# Side-chain swaps in a minibinder against a PTS subunit IIA

The target was the PTS lactose/cellobiose transporter subunit IIA from Collinsella.

Target sequence: MSEIKQEAIDQFEMTCFSIVAQVGSARSCYLEAITCAENGDFEAARKLIDEGNVVFNAGHDAHMKLLQQEASGEELPFRIILLHAEDQLMSAEGFRILAERFITVYQRMGAST

Starting minibinder: SNGLTELELLKAVRASLRNLMAIFKAALKFDEDDDEDAIELRGVLDRQSDILGKVQKQIDARQ

Predicted structure:
């Protein structure tokens, strides 16, 4: 029925926006961690990596739920927004890798005499 | 919808992917091929390339 179909579309949209928000928050944590490491605050930098990983995993889990719905043959009305969510997932993962690299670099620079 | 808004969104996603891929490729230039972080980042780039292909197919279908 029309009302049930609209609720499914609304839930799909909410899930996609939640993924984008969660992985965007994770990316912000990773970028802030780089700033903390630049300032020599490596404890704060590592804490921010951990906080970013928590919200990233939430976004990743939500994305897996959408893949399960698509694999079951369910029609997904906003395929473009799913592609955007996937793009943002990759962005956040890439910046996590770079943030951890920058922390290592700044630690090595501080340890050099 | 006549497809104009969807096409613009797809092109924005394509631009985002291209920009991020360029950043990550530039970061790889400072790494050795067997570096663990470089391998992991190359994996991200491979998945971005797959997504970019899907986005491009959707753009082509609307032009």
């Amino acid at each position: 029925m029309s009302e049930i179909k609209q609720e499914a579309i609304d839930q799909f949209e909410m899930t996609c926006f939640s993924i984008v928000a969660q992985v965007g928050s994770a990316r912000s944590c990773y970028l802030e961690a780089i700033t903390c490491a630049e300032n020599g605050d490596f404890e704060a930098a590592r804490k921010l990596i951990d906080e970013g990983n928590v919200v990233f995993n939430a976004g990743h889990d939500a994305h897996m739920k959408l893949l399960q719905q698509e694999a079951s043959g369910e029609e997904l009305p906003f395929r473009i927004i799913l592609l955007h969510a996937e793009d943002q997932l990759m962005s956040a993962e890439g910046f996590r890798i770079l943030a951890e690299r920058f922390i290592t670099v700044y630690q090595r620079m501080g340890a050099s005499t | 919808s006549n497809g104009l808004t969807e096409l613009e969104l797809l092109k924005a996603v394509r631009a985002s992917l291209r920009n991020l891929m360029a950043i990550f490729k530039a970061a790889l230039k400072f790494d050795e091929d067997d570096d663990e972080d470089a391998i992991e980042l190359r994996g991200v780039l491979d998945r971005q390339s797959d997504i970019l292909g899907k986005v491009q197919k959707q753009i082509d279908a609307r032009q």

Every structure and change in binding described here was computed, not measured.

Round 1. Think of the binder swap E6->W as a large predicted downgrade to binding. E6, on the binder's first helix, had rested against target I80. Tryptophan might seem a natural partner for isoleucine, but the variant could not be placed reliably on the target. The ring may have been too bulky, though there were no dependable new contacts to confirm this. The starting design remained the running best.

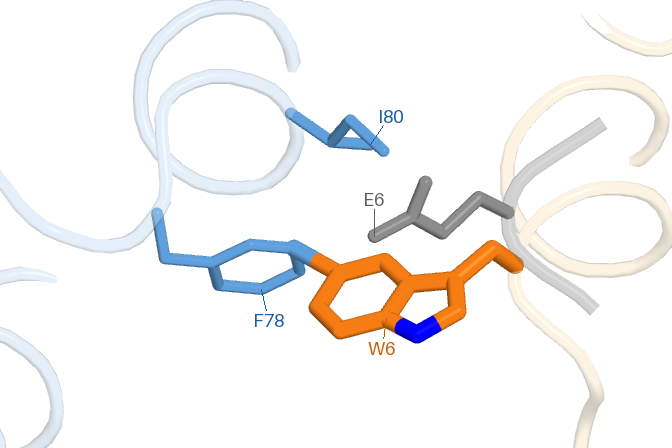
E6->W beside target F78 and I80, with the old side chain in gray, the new one in orange and the target's residues in blue. These views use one predicted model apiece and draw its polar contacts as dashes; some don't hold up in repeat predictions, and the text doesn't count them.

Round 2. Here was the deal with the E40->W variant: it was predicted to bind far worse than the running best. On the second helix, E40 had formed a salt bridge with target R96 and touched I97, while lying near the target's similarly charged E93. Tryptophan removed both the attraction and the possible repulsion, and added a large ring. No trustworthy bound arrangement emerged, and the swap was dropped.

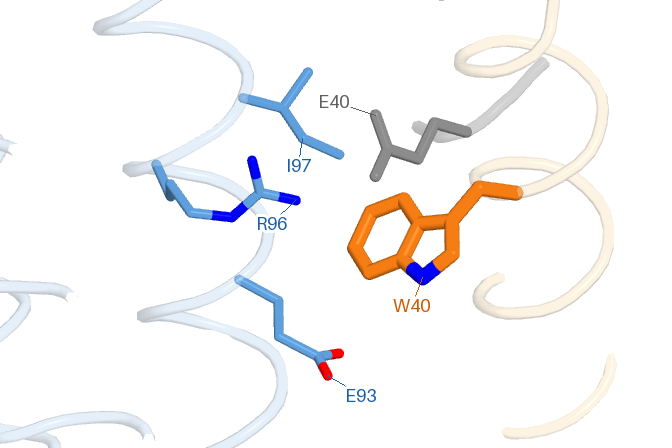
E40->W with target E93, R96 and I97.

Round 3. With L41->F, predicted binding came out much weaker than for the running best. L41, also on the second helix, had made a nonpolar contact with target I97, whereas the variant's position on the target was uncertain. Phenylalanine is nonpolar too, so its larger, flatter shape was the more plausible problem. Leucine stayed.

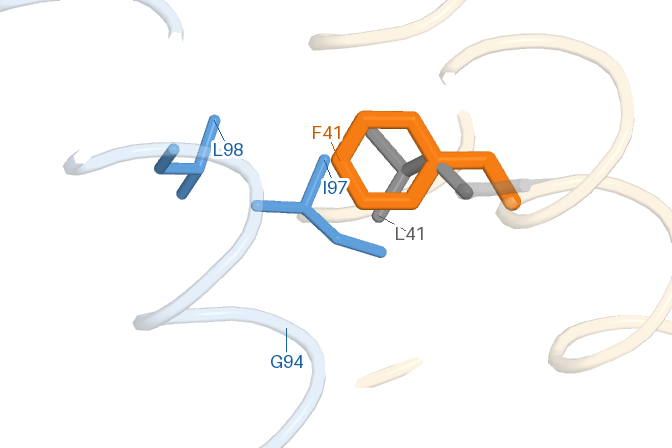
L41->F with target G94, I97 and L98.

Round 4. In the E40->Y variant, the modelled interaction with the target was greatly weakened. Tyrosine could not replace glutamate's salt bridge to target R96, and the complex was too uncertain to show whether packing on I97 survived. Together with the tryptophan result, this suggested that position 40 tolerated aromatic rings poorly. The swap was discarded.

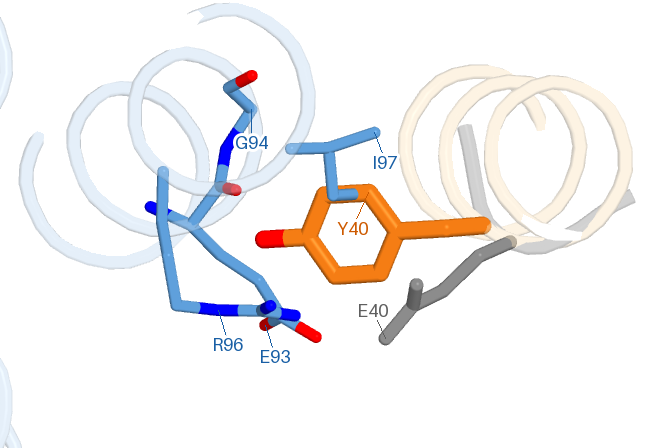
E40->Y, with the variant laid onto the earlier design's pose, beside target E93, G94, R96 and I97.

Round 5. E40->R likely made the binder neither tighter nor looser than the running best, according to the prediction. Arginine kept the contact with target I97 but gave up both the salt bridge to R96 and the like-charge pairing with E93, effects that may have cancelled. Losing the bridge therefore seemed insufficient to explain the aromatic results, and a flexible chain may simply have fitted where a ring did not. E40 was retained.

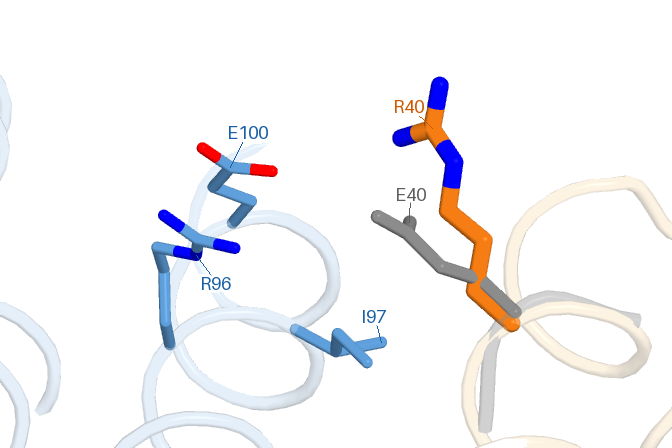
E40->R with target R96, I97 and E100.

Round 6. F24->M amounted to a severe downgrade in predicted binding. From the first helix, F24 had lain across target S91, G94, F95 and L98. Glycine has no side chain, so it can leave a shallow hollow on a helix that suits a flat ring. Flexible methionine probably covered this patch less well, although it gave no credible complex to inspect. Phenylalanine stayed.

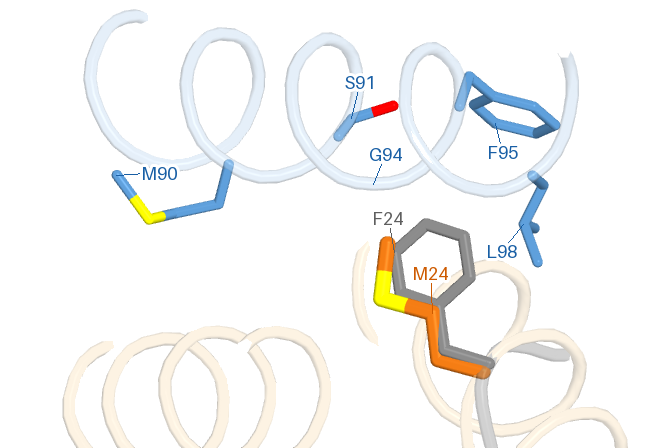
F24->M with target M90, S91, G94, F95 and L98.

Round 7. As for the L41->S + K54->I variant, it was predicted to bind far worse. On the second helix, L41 had touched target I97 and K54 had leaned on target L83; after the swaps, no placement was reliable. Small, polar serine plausibly sacrificed nonpolar packing, and β-branched isoleucine may have suited the helix less well than lysine. The two effects could not be separated, and neither swap was kept.

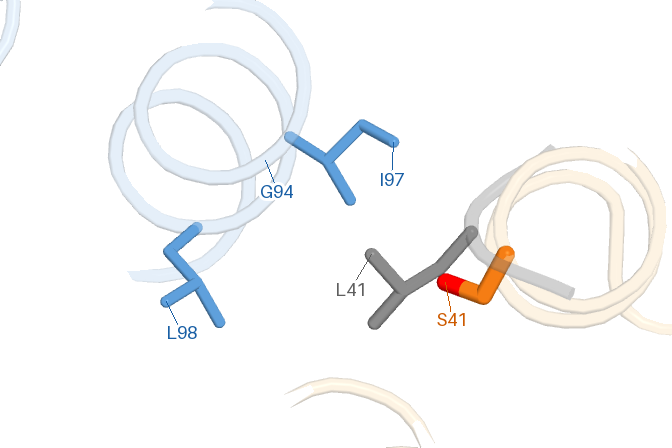
L41->S with target G94, I97 and L98.

Round 8. With I51->L, computed binding came out much stronger than for the running best. From the second helix, isoleucine had reached only target E86, while leucine settled against L83, E86, D87 and M90. Binder K54 lost its contact with target L83. Leucine has the same atoms as isoleucine but branches farther from the backbone, which probably put its bulk where this surface could receive it. The variant became the running best.

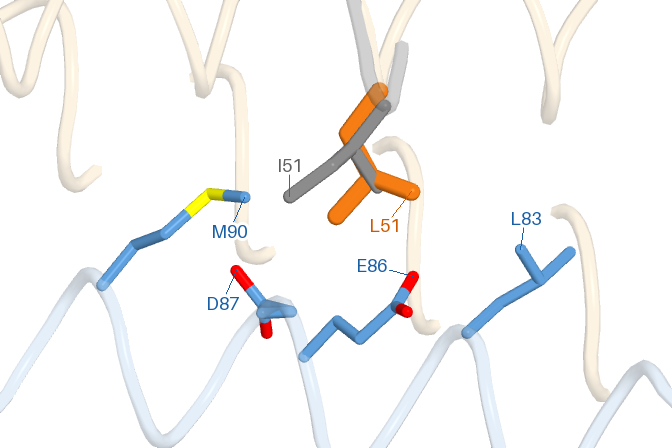
I51->L with target L83, E86, D87 and M90.

Round 9. In the D31->M variant, the predicted interaction with the target was strengthened. D31, in the binder's loop, had formed a salt bridge with target R101, and methionine packed against that arginine instead. Binder D35 and D37 already paired with R101, so another negative charge may have been worth less than cover for the arginine's hydrocarbon stem. The swap was carried forward alongside L51.

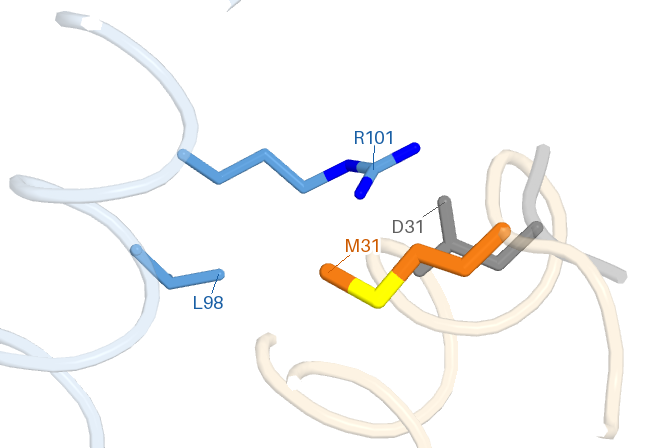
D31->M with target L98 and R101.

Round 10. D35->G + E40->I was expected to make a looser binder than the running best. Glycine gave up the loop's salt bridge from position 35 to target R101 and made no lasting contact. Isoleucine still touched target I97 but lost the bridge to R96. Elsewhere, binder V13 gained a contact with target D87, and binder L41 slipped off target I97. Lost charge pairs, a floppier loop or shifted packing could each have contributed. Both swaps were left behind.

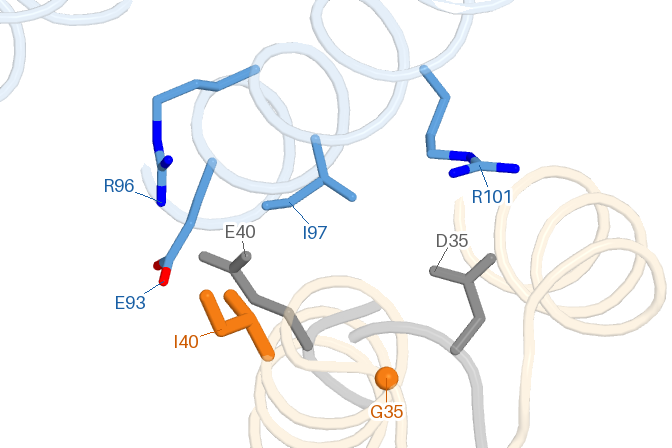
D35->G + E40->I with target E93, R96, I97 and R101.

Round 11. Think of L41->V as a predicted downgrade to binding. Valine touched target I97 just as leucine had, so the contacts alone did not explain the loss. Its shorter reach or lower preference for helices may have mattered. Since the larger phenylalanine had also fared poorly, the position seemed to favor leucine's particular shape, and L41 stayed.

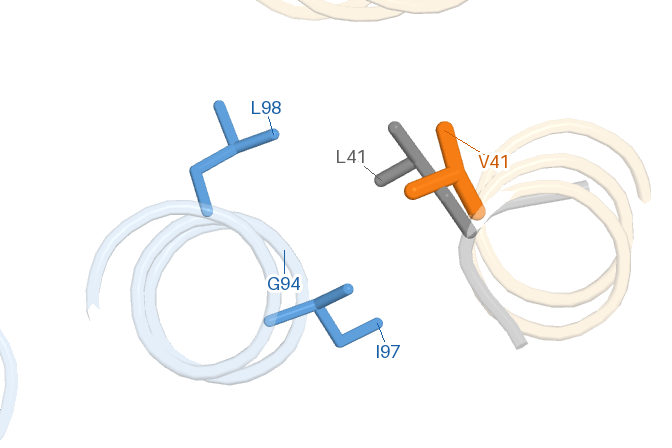
L41->V with target G94, I97 and L98.

Round 12. Here was the deal with the L17->V + L20->D variant: it was predicted to bind better. On the first helix, valine preserved position 17's contact with target D87. L20 had packed against target S91 and F95, whereas aspartate made a hydrogen bond to S91, and binder I23 picked up a contact with F95. These gains may have outweighed placing D20 near the target's negative D87, but neither swap was tested alone. Both entered the running best.

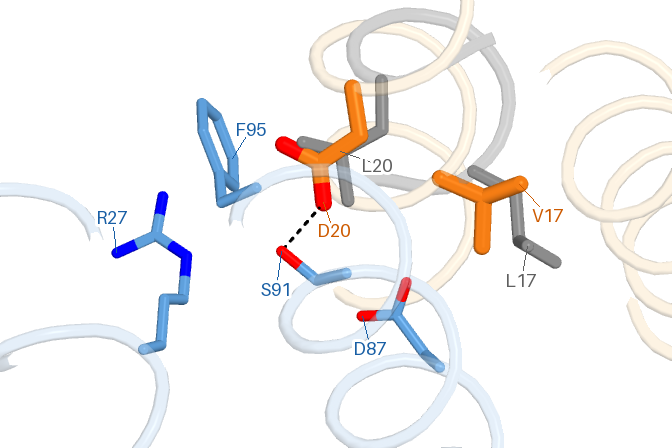
L17->V + L20->D with target R27, D87, S91 and F95.

Round 13. With D37->N, modelled binding came out about equal to the running best. Near the start of the second helix, D37 had touched target I97 and formed a salt bridge with R101. Asparagine, similar in shape but uncharged, packed against both, and binder V44 gained a contact with target E93. The charge at position 37 thus appeared dispensable in this setting. The running best did not change.

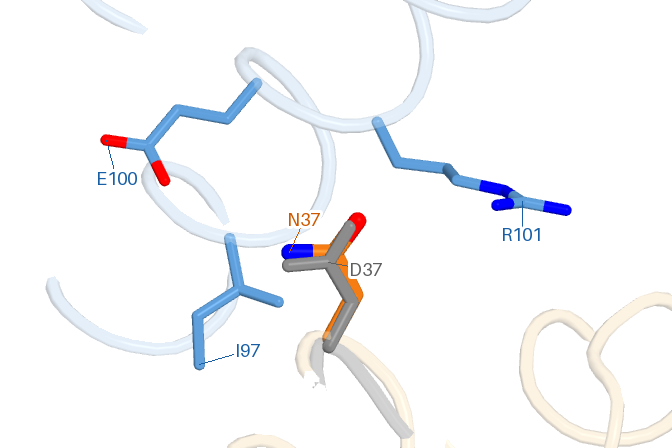
D37->N with target I97, E100 and R101.

Round 14. In the F24->L + D37->Y variant, the computed interaction was sharply weakened. Leucine held on to target G94 and L98 but no longer reached S91 or F95. Tyrosine lost the salt bridge to target R101, while packing on I97, E100 and R101 and hydrogen bonding to T104. Binder L41 gained a contact with target L98 as binder A27 lost one, and binder V44 met target E93. The new contacts apparently did not offset the losses, though either swap could have been responsible. Neither was kept.

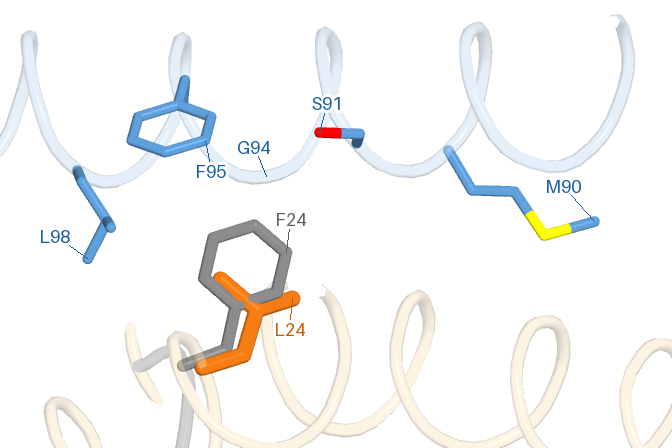
F24->L with target M90, S91, G94, F95 and L98.

Round 15. S16->D + F24->L likely made the binder looser than the running best, by prediction. On the first helix, S16 had hydrogen bonded to target D87, and aspartate replaced that bond with a close approach of like charges. L24 again missed target S91 and F95. Binder E40 came near the negative target E93, while binder L41 and V44 gained contacts with target L98 and E93, respectively. Repulsion and the missing ring were both plausible causes, and the pair was set aside.

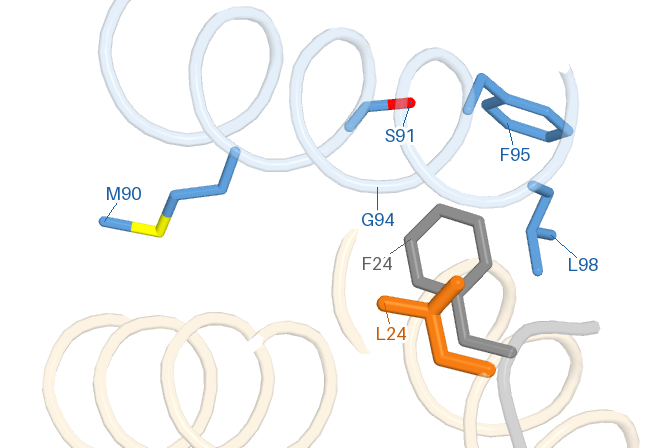
F24->L shown among target M90, S91, G94, F95 and L98.

Round 16. I23->V amounted to a neutral swap for predicted binding. Both side chains reached from the first helix to target F95, which suggested that isoleucine's extra carbon added little there. The running best kept I23.

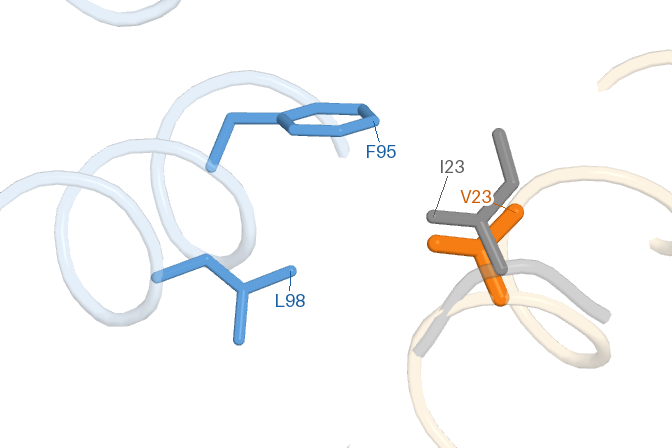
I23->V with target F95 and L98.

The best design overall came from round 12 and carried L17->V + L20->D + D31->M + I51->L. It was predicted to bind far better than the start, and its interface was modelled with confidence.

Final sequence: SNGLTELELLKAVRASVRNDMAIFKAALKFMEDDDEDAIELRGVLDRQSDLLGKVQKQIDARQ

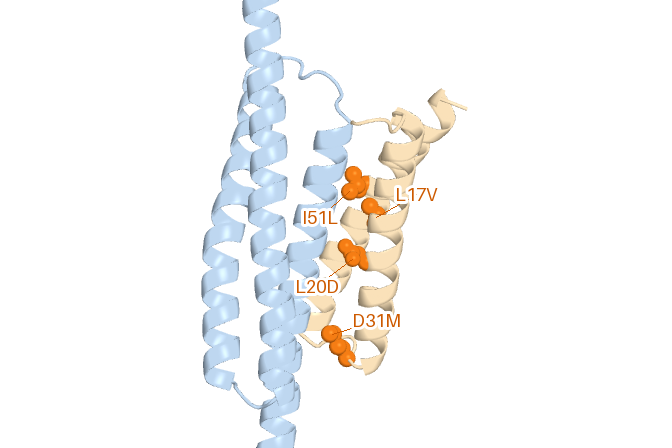
The whole final complex, with the target in pale blue, the binder in pale orange and the side chains that differ from the start as orange spheres.

Against this target, the predictions favored well-fitted nonpolar side chains at the heart of the interface. Binder position 24 did best with phenylalanine spread over target S91, G94, F95 and L98. Position 41 preferred leucine against target I97, and position 51 preferred leucine against target E86, D87 and M90. At position 23, either isoleucine or valine served to cover target F95.

Around these, the favored design mixed packing with polar contacts. Target R101 received methionine from binder position 31 and salt bridges from binder D35 and D37, although asparagine did about as well at 37. Binder S16 and D20 hydrogen bonded to target D87 and S91, respectively, with D20 supported only in combination with V17.

The predictions argued against tryptophan at binder position 6, aromatic rings at 40, larger or smaller replacements for L41, and giving up the ring at 24. Aspartate at 16, glycine at 35 and isoleucine at 40 or 54 also deserved caution, though each appeared only in a paired swap. Throughout, shape and placement seemed to count for more than simply making a side chain bigger or more hydrophobic.